# Designing an antibody Fv against Rickettsia africae FabZ

## The starting design and how it sits

The starting design is an antibody Fv that lies across strands and adjoining loops of its target, the 3-hydroxyacyl-[acyl-carrier-protein] dehydratase FabZ of Rickettsia africae. All structures and binding outcomes here are computed, not measured.

Target: MIIDITEIMDWIPHRYPFLLVDRVLKIDPNKSITGIKNVTVNEPQFTGHFPARPVMPGVLMVEAMAQLAAVLVAKSLGSTKNKEVFLMTIENAKFRRIVQPGDTMYIHAVIDQQRANVWKFSSTVTVEGEIAAESKFTAMIKDKT

Starting design: VH: QVQLQESGPGLVKPSETLSLTCTVSGFSLDGDLWHWVRQAPGKGLEWLGVITSLGVTNYNTPFTSRLTISVDTSKNQFSLKLSSVTAADTAVYYCARTGRSQFDHWGQGTLVTVSS VL: EIVLTQSPDFQSVTPKEKVTITCRASQSVRNFLHWYQQKPDQSPKLLIKHASELASGIPSRFSGSGSGTDFTLTINSLEAEDAATYYCQQYDAFEYTFGQGTKLEIK

Predicted starting complex, target first:
């Protein structure tokens, strides 16, 4: 099932310049999600990272994983568009390949564990079929006050 | 020198769970992608799924409800479980590695027959 | 799900002739497609990577072309050792699926 950017914006609150997921390609509620982020030279981080050589920051790749995981959680719960999602931990993050403008990041996230409002994930980013980044992370989903 | 070796029962009864383990020697699981692929008699290659050393999995769509792939980095092994098997699941099962998106190392394969 | 359909399923061919095998994807895979050769009782061997790049050690009579949904493997001046089954394999979207295979036999 494909979910376009307008529907993604219905499920998560992130917006320019900090919305880092372009499309969902496949979703299995309560299990996994696959999506993409196209990396382009006009993104604001490349003005500083780095002025002479644009390189996608590794921490923004983990942020993209977390945003896609938030879409998975929102779709799995069915009515959490107004819930706040807080990243609690990032674990075992590894960056294996430079990502740069012109690349498409294929982001895959899997729910490892869910207990109450705490969710654990494992995620990978691939570019042209190769691992560019991997991480485990934990998020808390909290009702909006 | 990288070697992959499948192990597990060669005969499984219908409706039961097919279970295989791939032991990897000469190479760490870290950083590469690890796959299960099968080939039914007289048929082509069928990709079942992939796992990373962190346990991130993706499965071929027809198998998402029946297939579980897991990894044990302490033993340098990854495993397959396929539930509710039928005669259609009879095949040679291979474990394999992709480096740079290419299948570059294969186990020798193990025949699993699903029969009463 | 991305489905790869090869054509033909089977072909009996004469040495020295040109052979063309096609692979059609159900949706675009850009150029994220490899070609493999498998001989009986052997693991698949990489022939063409990224749709068109000849793999190391592969004879120049093999070539690949295409992008998007339509891909072609060509064997120019077939040799007897080329009797095998050929597979296309895509690697888009964290999936690594194969076409059904094309078997070539020598007359």
């Amino acid at each position: 099932m494909i979910i376009d950017i307008t529907e993604i914006m219905d499920w998560i609150p992130h917006r320019y310049p900090f919305l880092l997921v372009d499309r969902v390609l496949k979703i299995d509620p309560n299990k996994s999600i696959t999506g993409i982020k196209n990396v382009t030279v006009n993104e604001p981080q490349f003005t500083g990272h780095f002025p002479a050589r644009p390189v996608m920051p590794g921490v923004l790749m983990v942020e993209a994983m977390a945003q896609l995981a938030a879409v998975l959680v929102a779709k799995s719960l069915g009515s959490t568009k107004n819930k706040e999602v807080f990243l609690m931990t990032i674990e075992n993050a590894k960056f294996r390949r430079i990502v740069q403008p012109g690349d498409t990041m294929y982001i895959h996230a899997v729910i490892d564990q869910q207990r109450a409002n705490v969710w654990k994930f494992s995620s990978t980013v691939t570019v042209e079929g190769e691992i560019a980044a991997e991480s485990k992370f934990t998020a808390m989903i909290k009702d909006k006050t | 020198q990288v070697q992959l070796q499948e192990s597990g029962p060669g005969l499984v009864k219908p409706s039961e769970t097919l279970s295989l383990t791939c032991t990897v020697s000469g190479f760490s699981l870290d950083g590469d992608l690890w796959h299960w692929v099968r080939q039914a008699p007289g048929k082509g290659l069928e990709w079942l799924g992939v796992i990373t050393s962190l346990g991130v999995t993706n499965y071929n769509t027809p198998f998402t409800s029946r297939l579980t792939i897991s990894v044990d980095t302490s033993k340098n092994q990854f495993s397959l479980k396929l539930s509710s098997v039928t005669a259609a699941d009879t095949a040679v099962y291979y474990c394999a590695r992709t480096g740079r998106s290419q299948f570059d190392h294969w186990g020798q394969g193990t025949l699993v027959t699903v029969s009463s | 799900e991305i489905v790869l359909t090869q054509s033909p399923d089977f072909q009996s061919v004469t040495p020295k002739e040109k052979v063309t095998i096609t692979c059609r994807a159900s949706q675009s895979v850009r150029n994220f497609l490899h070609w493999y050769q498998q001989k009986p009782d052997q693991s698949p061997k990489l022939l063409i990577k990224h749709a068109s790049e000849l793999a190391s050690g592969i004879p120049s009579r093999f070539s690949g072309s295409g992008s998007g949904t339509d891909f072609t493997l060509t064997i120019n001046s077939l040799e007897a050792e080329d009797a095998a089954t050929y597979y296309c394999q895509q690697y888009d979207a964290f999936e690594y699926t194969f076409g059904q295979g094309t078997k070539l036999e020598i007359k």

Numbering runs sequentially along each chain, not by an antibody scheme. Binder residues are labelled VH or VL; unlabelled residues are the target's.

VH Asp30 forms salt bridges with Lys94 and Arg96. In CDR-H2, VH Thr52 hydrogen-bonds to Glu134, while VH Leu54 and VH Val56 rest on the strands. CDR-H3 meets Gly129 and Glu130. In CDR-L3, VL Phe94 covers His108, Thr124 and Thr126, and VL Glu95 pairs with Lys26.

Each variant is built on the baseline, the best design so far, and compared with it.

## VH D30E and VL Y91S

The variant with VH D30E and VL Y91S is predicted to bind far less tightly than the baseline. It has no reliable pose, so its contacts are unknown. Longer glutamate may misalign the salt bridges to Lys94 and Arg96, while serine removes a ring from Glu128 and Gly129.

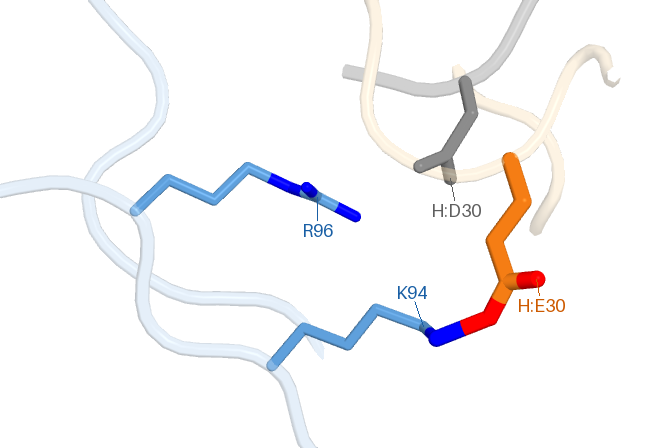
VH D30E is shown with Lys94 and Arg96, the old side chain gray, the new one orange and target residues blue. These views use one predicted model apiece and draw its polar contacts as dashes; the discussion ignores those that don't recur across predictions.

## VH D30S and VH V56A

The model says VH D30S with VH V56A greatly weakens the interface. No trustworthy pose emerges. Serine lacks the charge that paired with Lys94 and Arg96, and alanine offers less surface to Ser122, Ser123 and Thr124; either loss could matter.

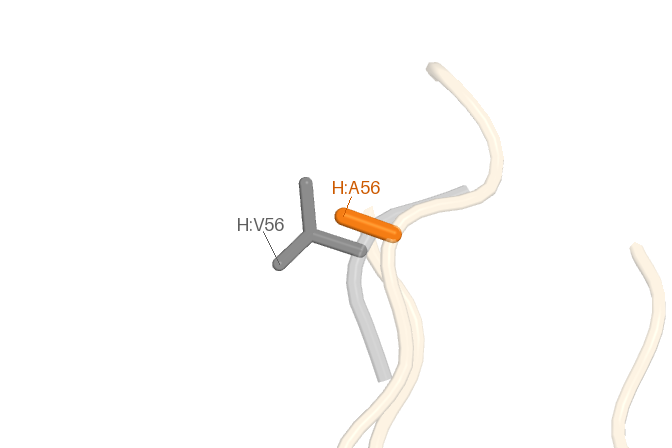
VH V56A is shown with the old binder laid onto the new pose and no target residue near enough to draw.

## VH L33M and VH V56L

Should VH L33M and VH V56L be adopted, the target is expected to be held far more weakly. The Fv's placement is uncertain. Both side chains stay hydrophobic, so their shapes may fit poorly against Ile131 or the Ser122 strand.

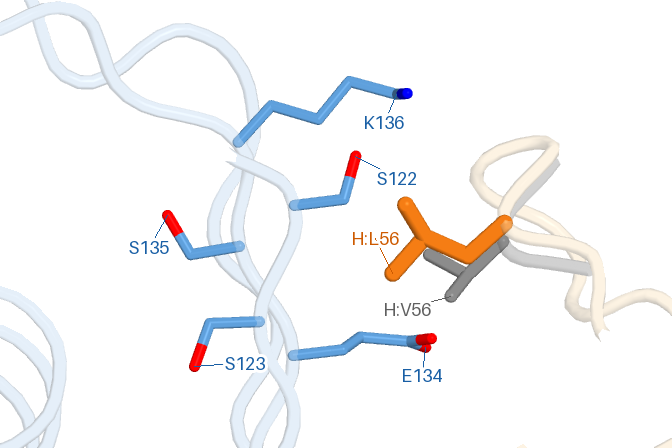
VH V56L is shown with Ser122, Ser123, Glu134, Ser135 and Lys136, the old binder laid onto the new pose.

## VH S101G and VL Y91T

Against the target, VH S101G with VL Y91T is predicted to perform on par with the baseline, which stays. Both smaller residues only graze Glu128 and Gly129, suggesting that their predecessors' packing on this loop is dispensable.

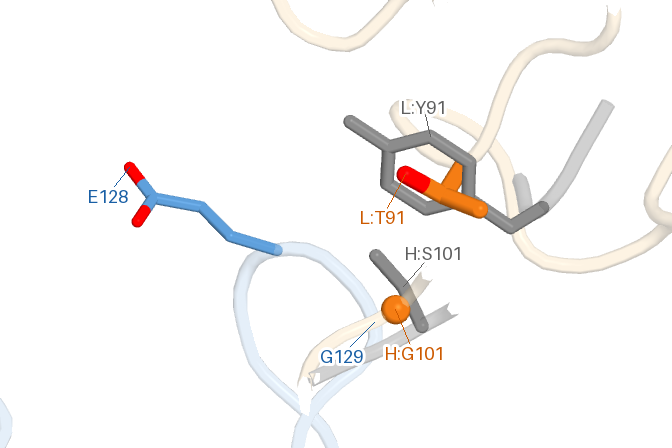
VH S101G and VL Y91T appear with Glu128 and Gly129.

## VH L33T and VL F32N

The modelled complex with VH L33T and VL F32N is about as tight as the baseline, which is kept. Threonine preserves the packing against Ile131. Asparagine mostly relinquishes the ring's contact with Glu128, at no evident net cost.

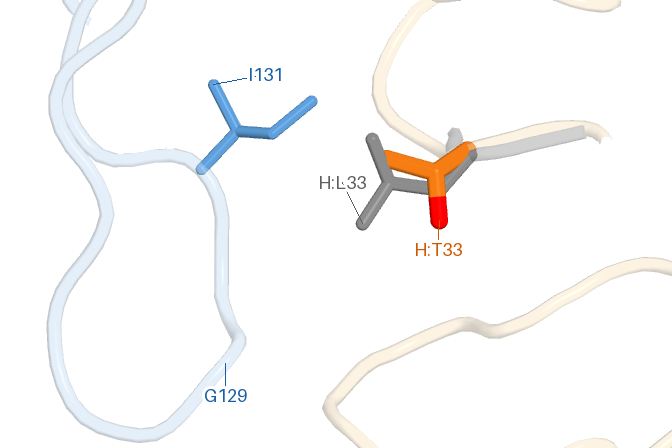
VH L33T appears with Gly129 and Ile131.

## VH R100K and VH S101G

The model says VH R100K with VH S101G strengthens the interface, and both enter the baseline. Lysine lies against Glu130 as arginine did, while glycine eases off Gly129. These contacts do not explain the gain, and neither mutation is tested alone.

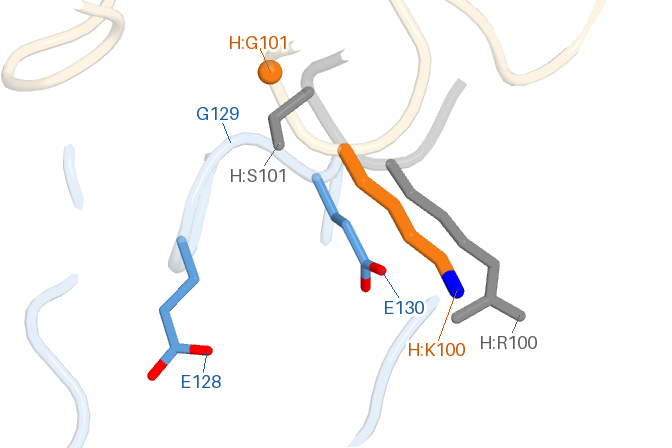
VH R100K and VH S101G appear with Glu128, Gly129 and Glu130.

## VH L54T and VL D92S

With VH L54T and VL D92S, the target is expected to be held about equally tightly, so neither is retained. Threonine gives up leucine's packing around Glu134 but keeps the backbone hydrogen bond to Lys136. Serine drops a hydrogen bond to Tyr106, which appears expendable.

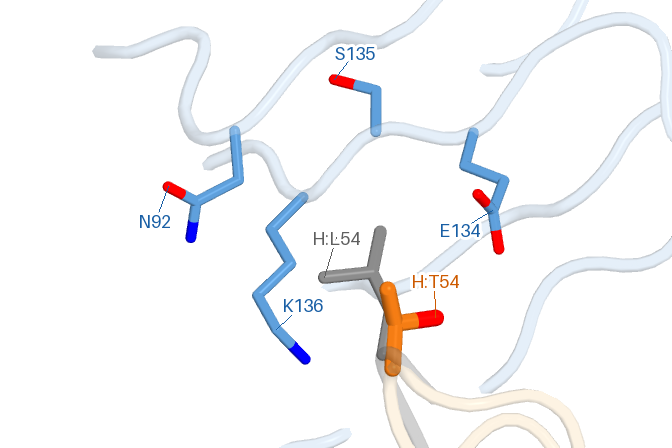
VH L54T appears with Asn92, Glu134, Ser135 and Lys136.

## VL Y91A and VL F94Y

In the prediction, VL Y91A with VL F94Y probably performs worse than the baseline. Alanine scarcely reaches Glu128 and Gly129, while tyrosine still covers His108, Thr124 and Thr126. VH Thr52 loses its hydrogen bond to Glu134, but that also happens in neutral variants, so the cause is unclear.

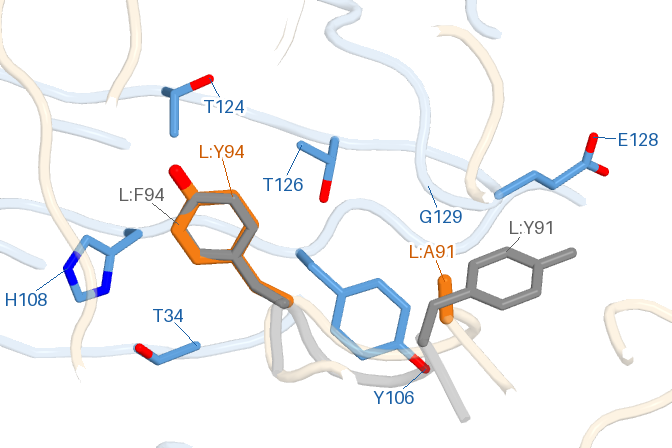
VL F94Y and VL Y91A appear with residues including His108, Thr124, Thr126, Glu128 and Gly129.

## VH L54R and VH K100R

The variant with VH L54R and VH K100R is predicted to bind less tightly than the baseline. VH Arg54 gains a salt bridge to Glu134, but loses the backbone bond to Lys136 and approaches positive Arg96. VH Asp30 also parts from Lys94, while VH Arg100 stays against Glu130. A new ion pair may not repay the disturbance around it.

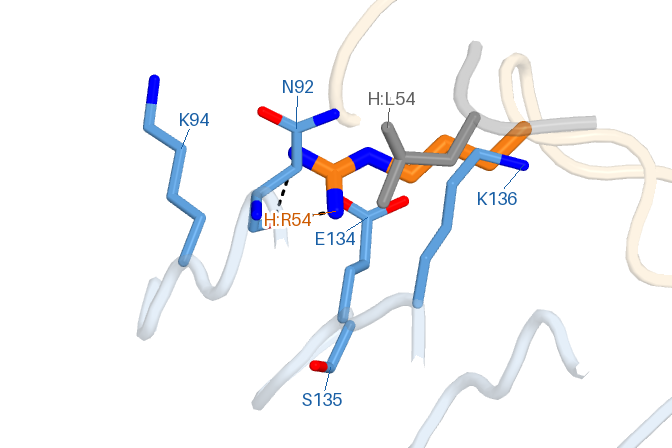
VH L54R appears with Asn92, Lys94, Glu134, Ser135 and Lys136.

## VH T52I and VH L54A

The model says VH T52I with VH L54A probably weakens the interface. Isoleucine adds packing against Thr124 and Ile131 but has no hydroxyl for Glu134. Alanine retains only the backbone bond to Lys136, so the added packing may not cover the losses.

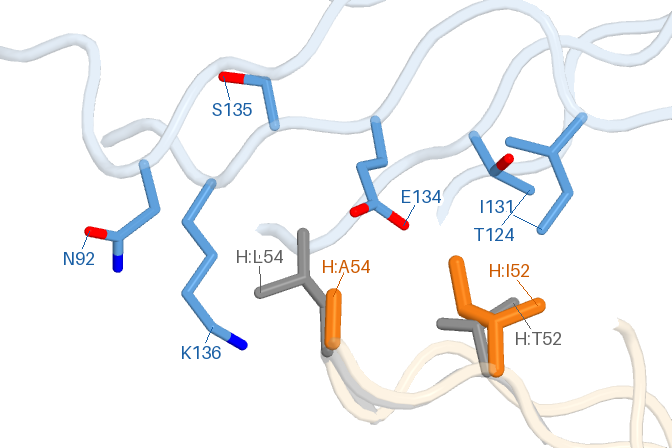
VH L54A and VH T52I appear with Asn92, Thr124, Ile131, Glu134, Ser135 and Lys136.

## VH L54I and VH V56A

Should VH L54I and VH V56A be adopted, the predicted hold on the target is far weaker. Isoleucine no longer packs against Asn92 or Lys136, and alanine reaches only Ser122. Both variants containing VH V56A fare very poorly, suggesting that valine's bulk matters, though neither isolates it.

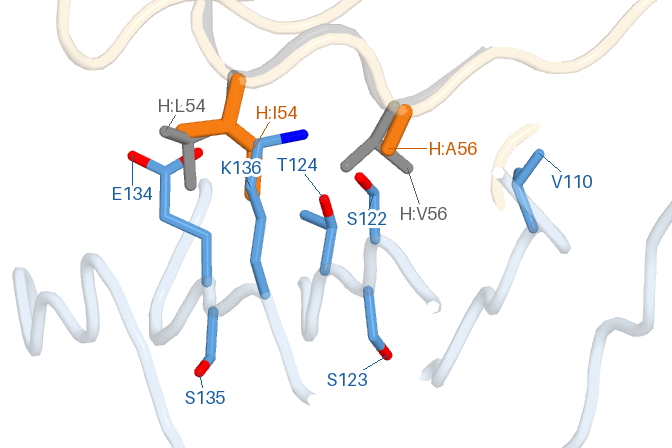
VH L54I and VH V56A appear with Val110, Ser122 to Thr124, and Glu134 to Lys136.

## VL F32M and VL Y96W

Against the target, VL F32M with VL Y96W is predicted to outperform the baseline, and both are carried forward. Methionine takes over the contact with Glu128. The tyrosine only brushed Gly129, and tryptophan makes no lasting target contact, so the contacts leave this gain unexplained.

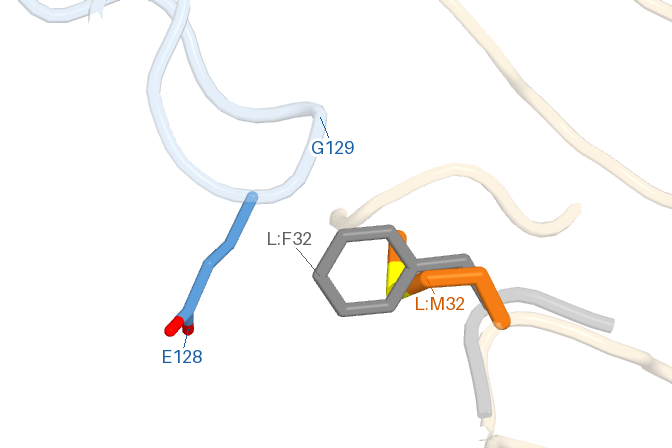
VL F32M appears with Glu128 and Gly129.

## VL A93G and VL F94Y

The modelled complex with VL A93G and VL F94Y is less tight than the baseline. Glycine removes the methyl group resting on Tyr106, and the new tyrosine lacks phenylalanine's contacts with Tyr106 and Ile107. Thinner packing over this strand is a plausible cause.

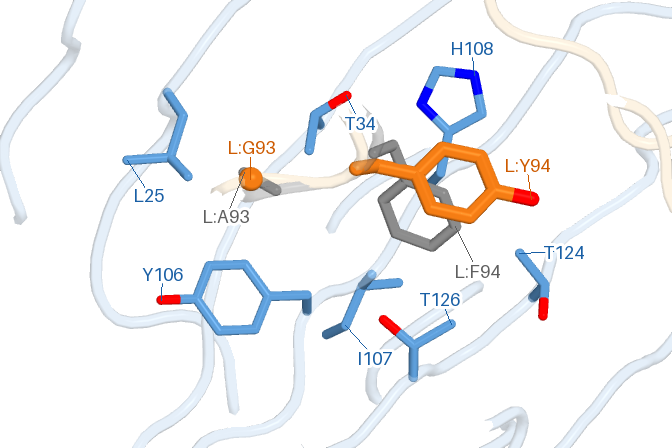
VL F94Y and VL A93G appear with residues including Tyr106, Ile107 and His108.

## VH V56S and VL E95W

The model says VH V56S with VL E95W weakens the interface. Serine only skims the strand where valine met Ser122 and Ser123. Tryptophan lies against Lys26 but cannot form glutamate's salt bridge. VL Glu1 pairs with that lysine instead, apparently without making up the losses.

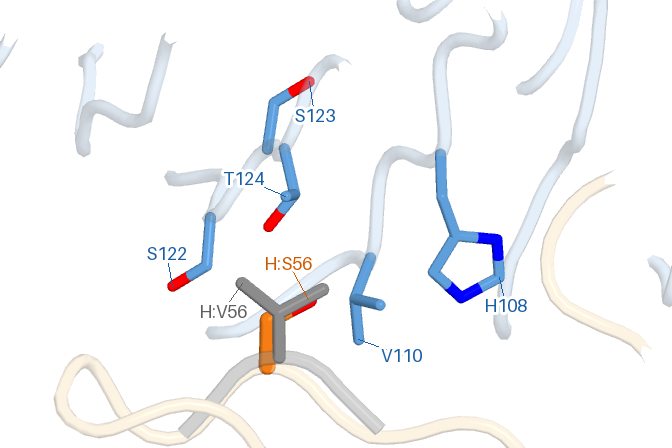
VH V56S appears with His108, Val110, Ser122, Ser123 and Thr124.

## VH T98S and VL D92S

With VH T98S and VL D92S, the target is expected to be held about as tightly, and the baseline stands. VH position 98 has no steady contact before or after, and VL position 92 merely grazes Tyr106 either way, which may explain the tolerance.

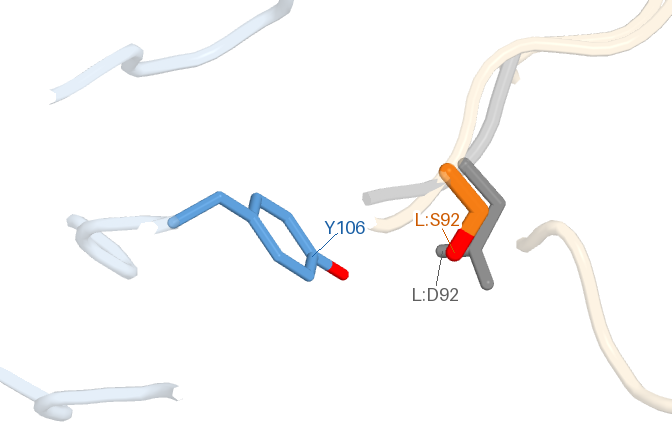
VL D92S appears with Tyr106.

## VH G31A and VH L54K

The variant with VH G31A and VH L54K is predicted to perform far worse than the baseline. Alanine, like glycine, hardly meets Arg96 or Ile131. Lysine loses the backbone bond to Lys136 and brings positive charge close to Lys94 and Arg96. As with arginine here, repulsion is a likely contributor.

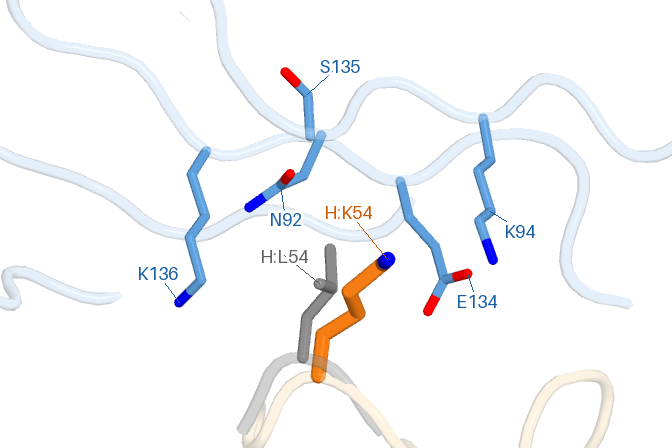
VH L54K appears with Asn92, Lys94, Glu134, Ser135 and Lys136.

## VH G101S and VL A93Y

The computed complex with VH G101S and VL A93Y is far less tight than the baseline. Serine, like glycine, only brushes Gly129. Tyrosine keeps alanine's contact with Tyr106 and reaches Leu25, but VL Phe94 loses Tyr106. The larger ring may crowd its neighbour, though the restored serine could share the blame.

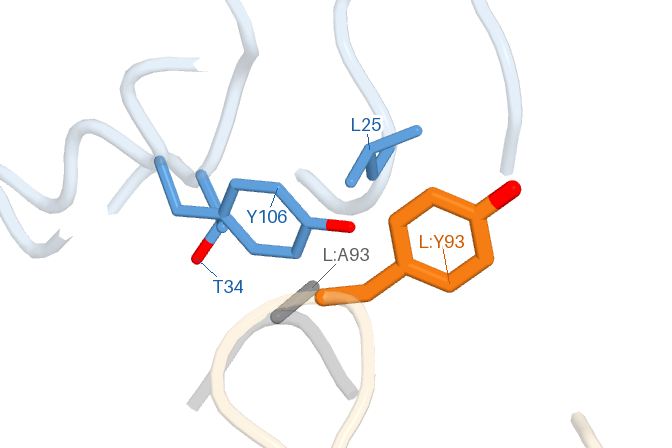
VL A93Y appears with Leu25, Thr34 and Tyr106.

## VH L33F and VL M32F

The model says VH L33F with VL M32F slightly strengthens the interface, and the pair joins the baseline. VH Phe33 keeps leucine's contact with Ile131 and extends to Thr126, while the restored VL Phe32 sits against Glu128 as methionine did. The broader coverage may supply the small gain.

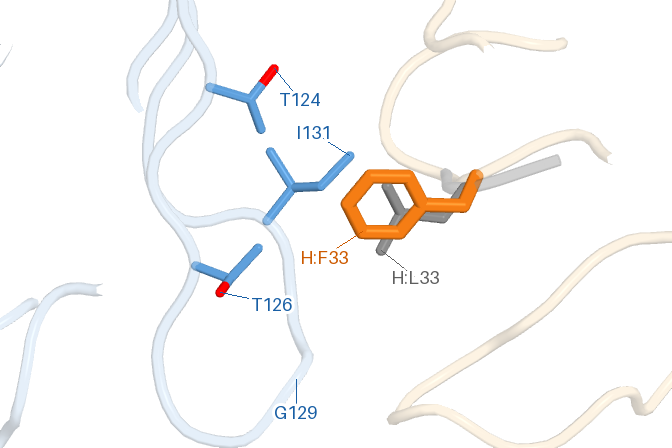
VH L33F appears with Thr124, Thr126, Gly129 and Ile131.

## VH F33L and VH K100R

Should VH F33L and VH K100R be adopted, the target is expected to be held more weakly. Leucine falls short of Thr126. Arginine gains salt bridges to Glu128 and Glu130 but comes near Arg97, so repulsion or lost packing may outweigh them.

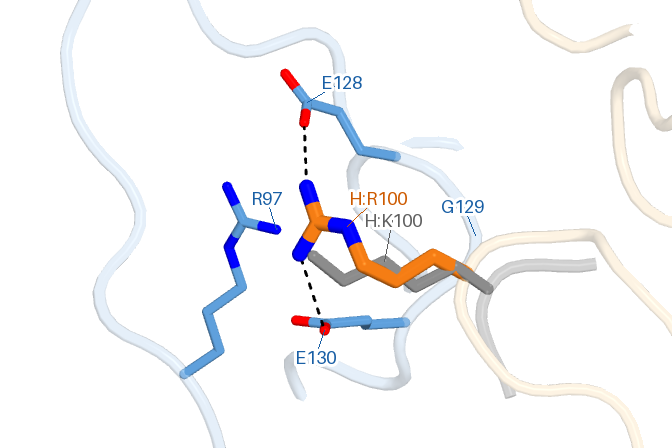
VH K100R appears with Arg97, Glu128, Gly129 and Glu130.

## The final design

The best design carries VH L33F, VH R100K, VH S101G and VL Y96W, with VL position 32 back at phenylalanine. It is predicted to bind far better than the start, and its interface is modelled with confidence.

Final design: VH: QVQLQESGPGLVKPSETLSLTCTVSGFSLDGDFWHWVRQAPGKGLEWLGVITSLGVTNYNTPFTSRLTISVDTSKNQFSLKLSSVTAADTAVYYCARTGKGQFDHWGQGTLVTVSS VL: EIVLTQSPDFQSVTPKEKVTITCRASQSVRNFLHWYQQKPDQSPKLLIKHASELASGIPSRFSGSGSGTDFTLTINSLEAEDAATYYCQQYDAFEWTFGQGTKLEIK

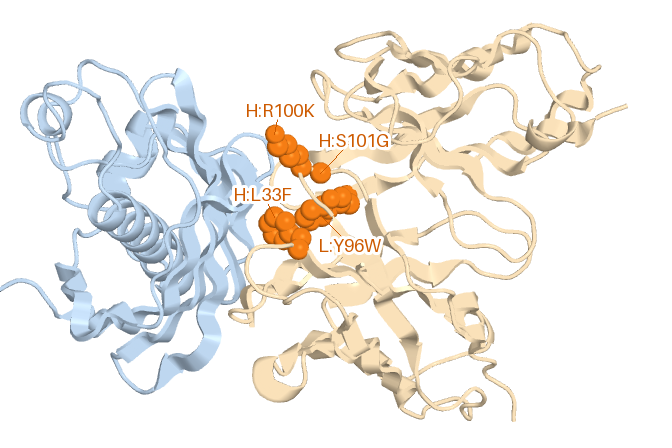
The final complex shows the target in pale blue, the binder in pale orange and side chains that differ from the start as orange spheres.

## What this target wants from a binder

Because mutations come in pairs, preferences at single positions are inferences. On the strands, the predictions favor closely fitted, uncharged side chains: valine at VH 56, leucine at VH 54 (threonine is tolerated), small alanine at VL 93, phenylalanine at VL 94 and, slightly, phenylalanine at VH 33.

Around this packing, they favor VH Asp30 facing Lys94 and Arg96, VL Glu95 facing Lys26, and probably the VH Thr52 hydroxyl facing Glu134. Near Gly129 and Glu130, they favor VH Lys100 with VH Gly101. VL Trp96 accompanies a predicted gain without steady target contact.

The predictions argue against positive charge at VH 54, resizing VH 56 or VL 93, tyrosine at VL 94, and replacing VH Asp30 or VL Glu95. They also caution against adding a salt bridge where a like charge lies close by.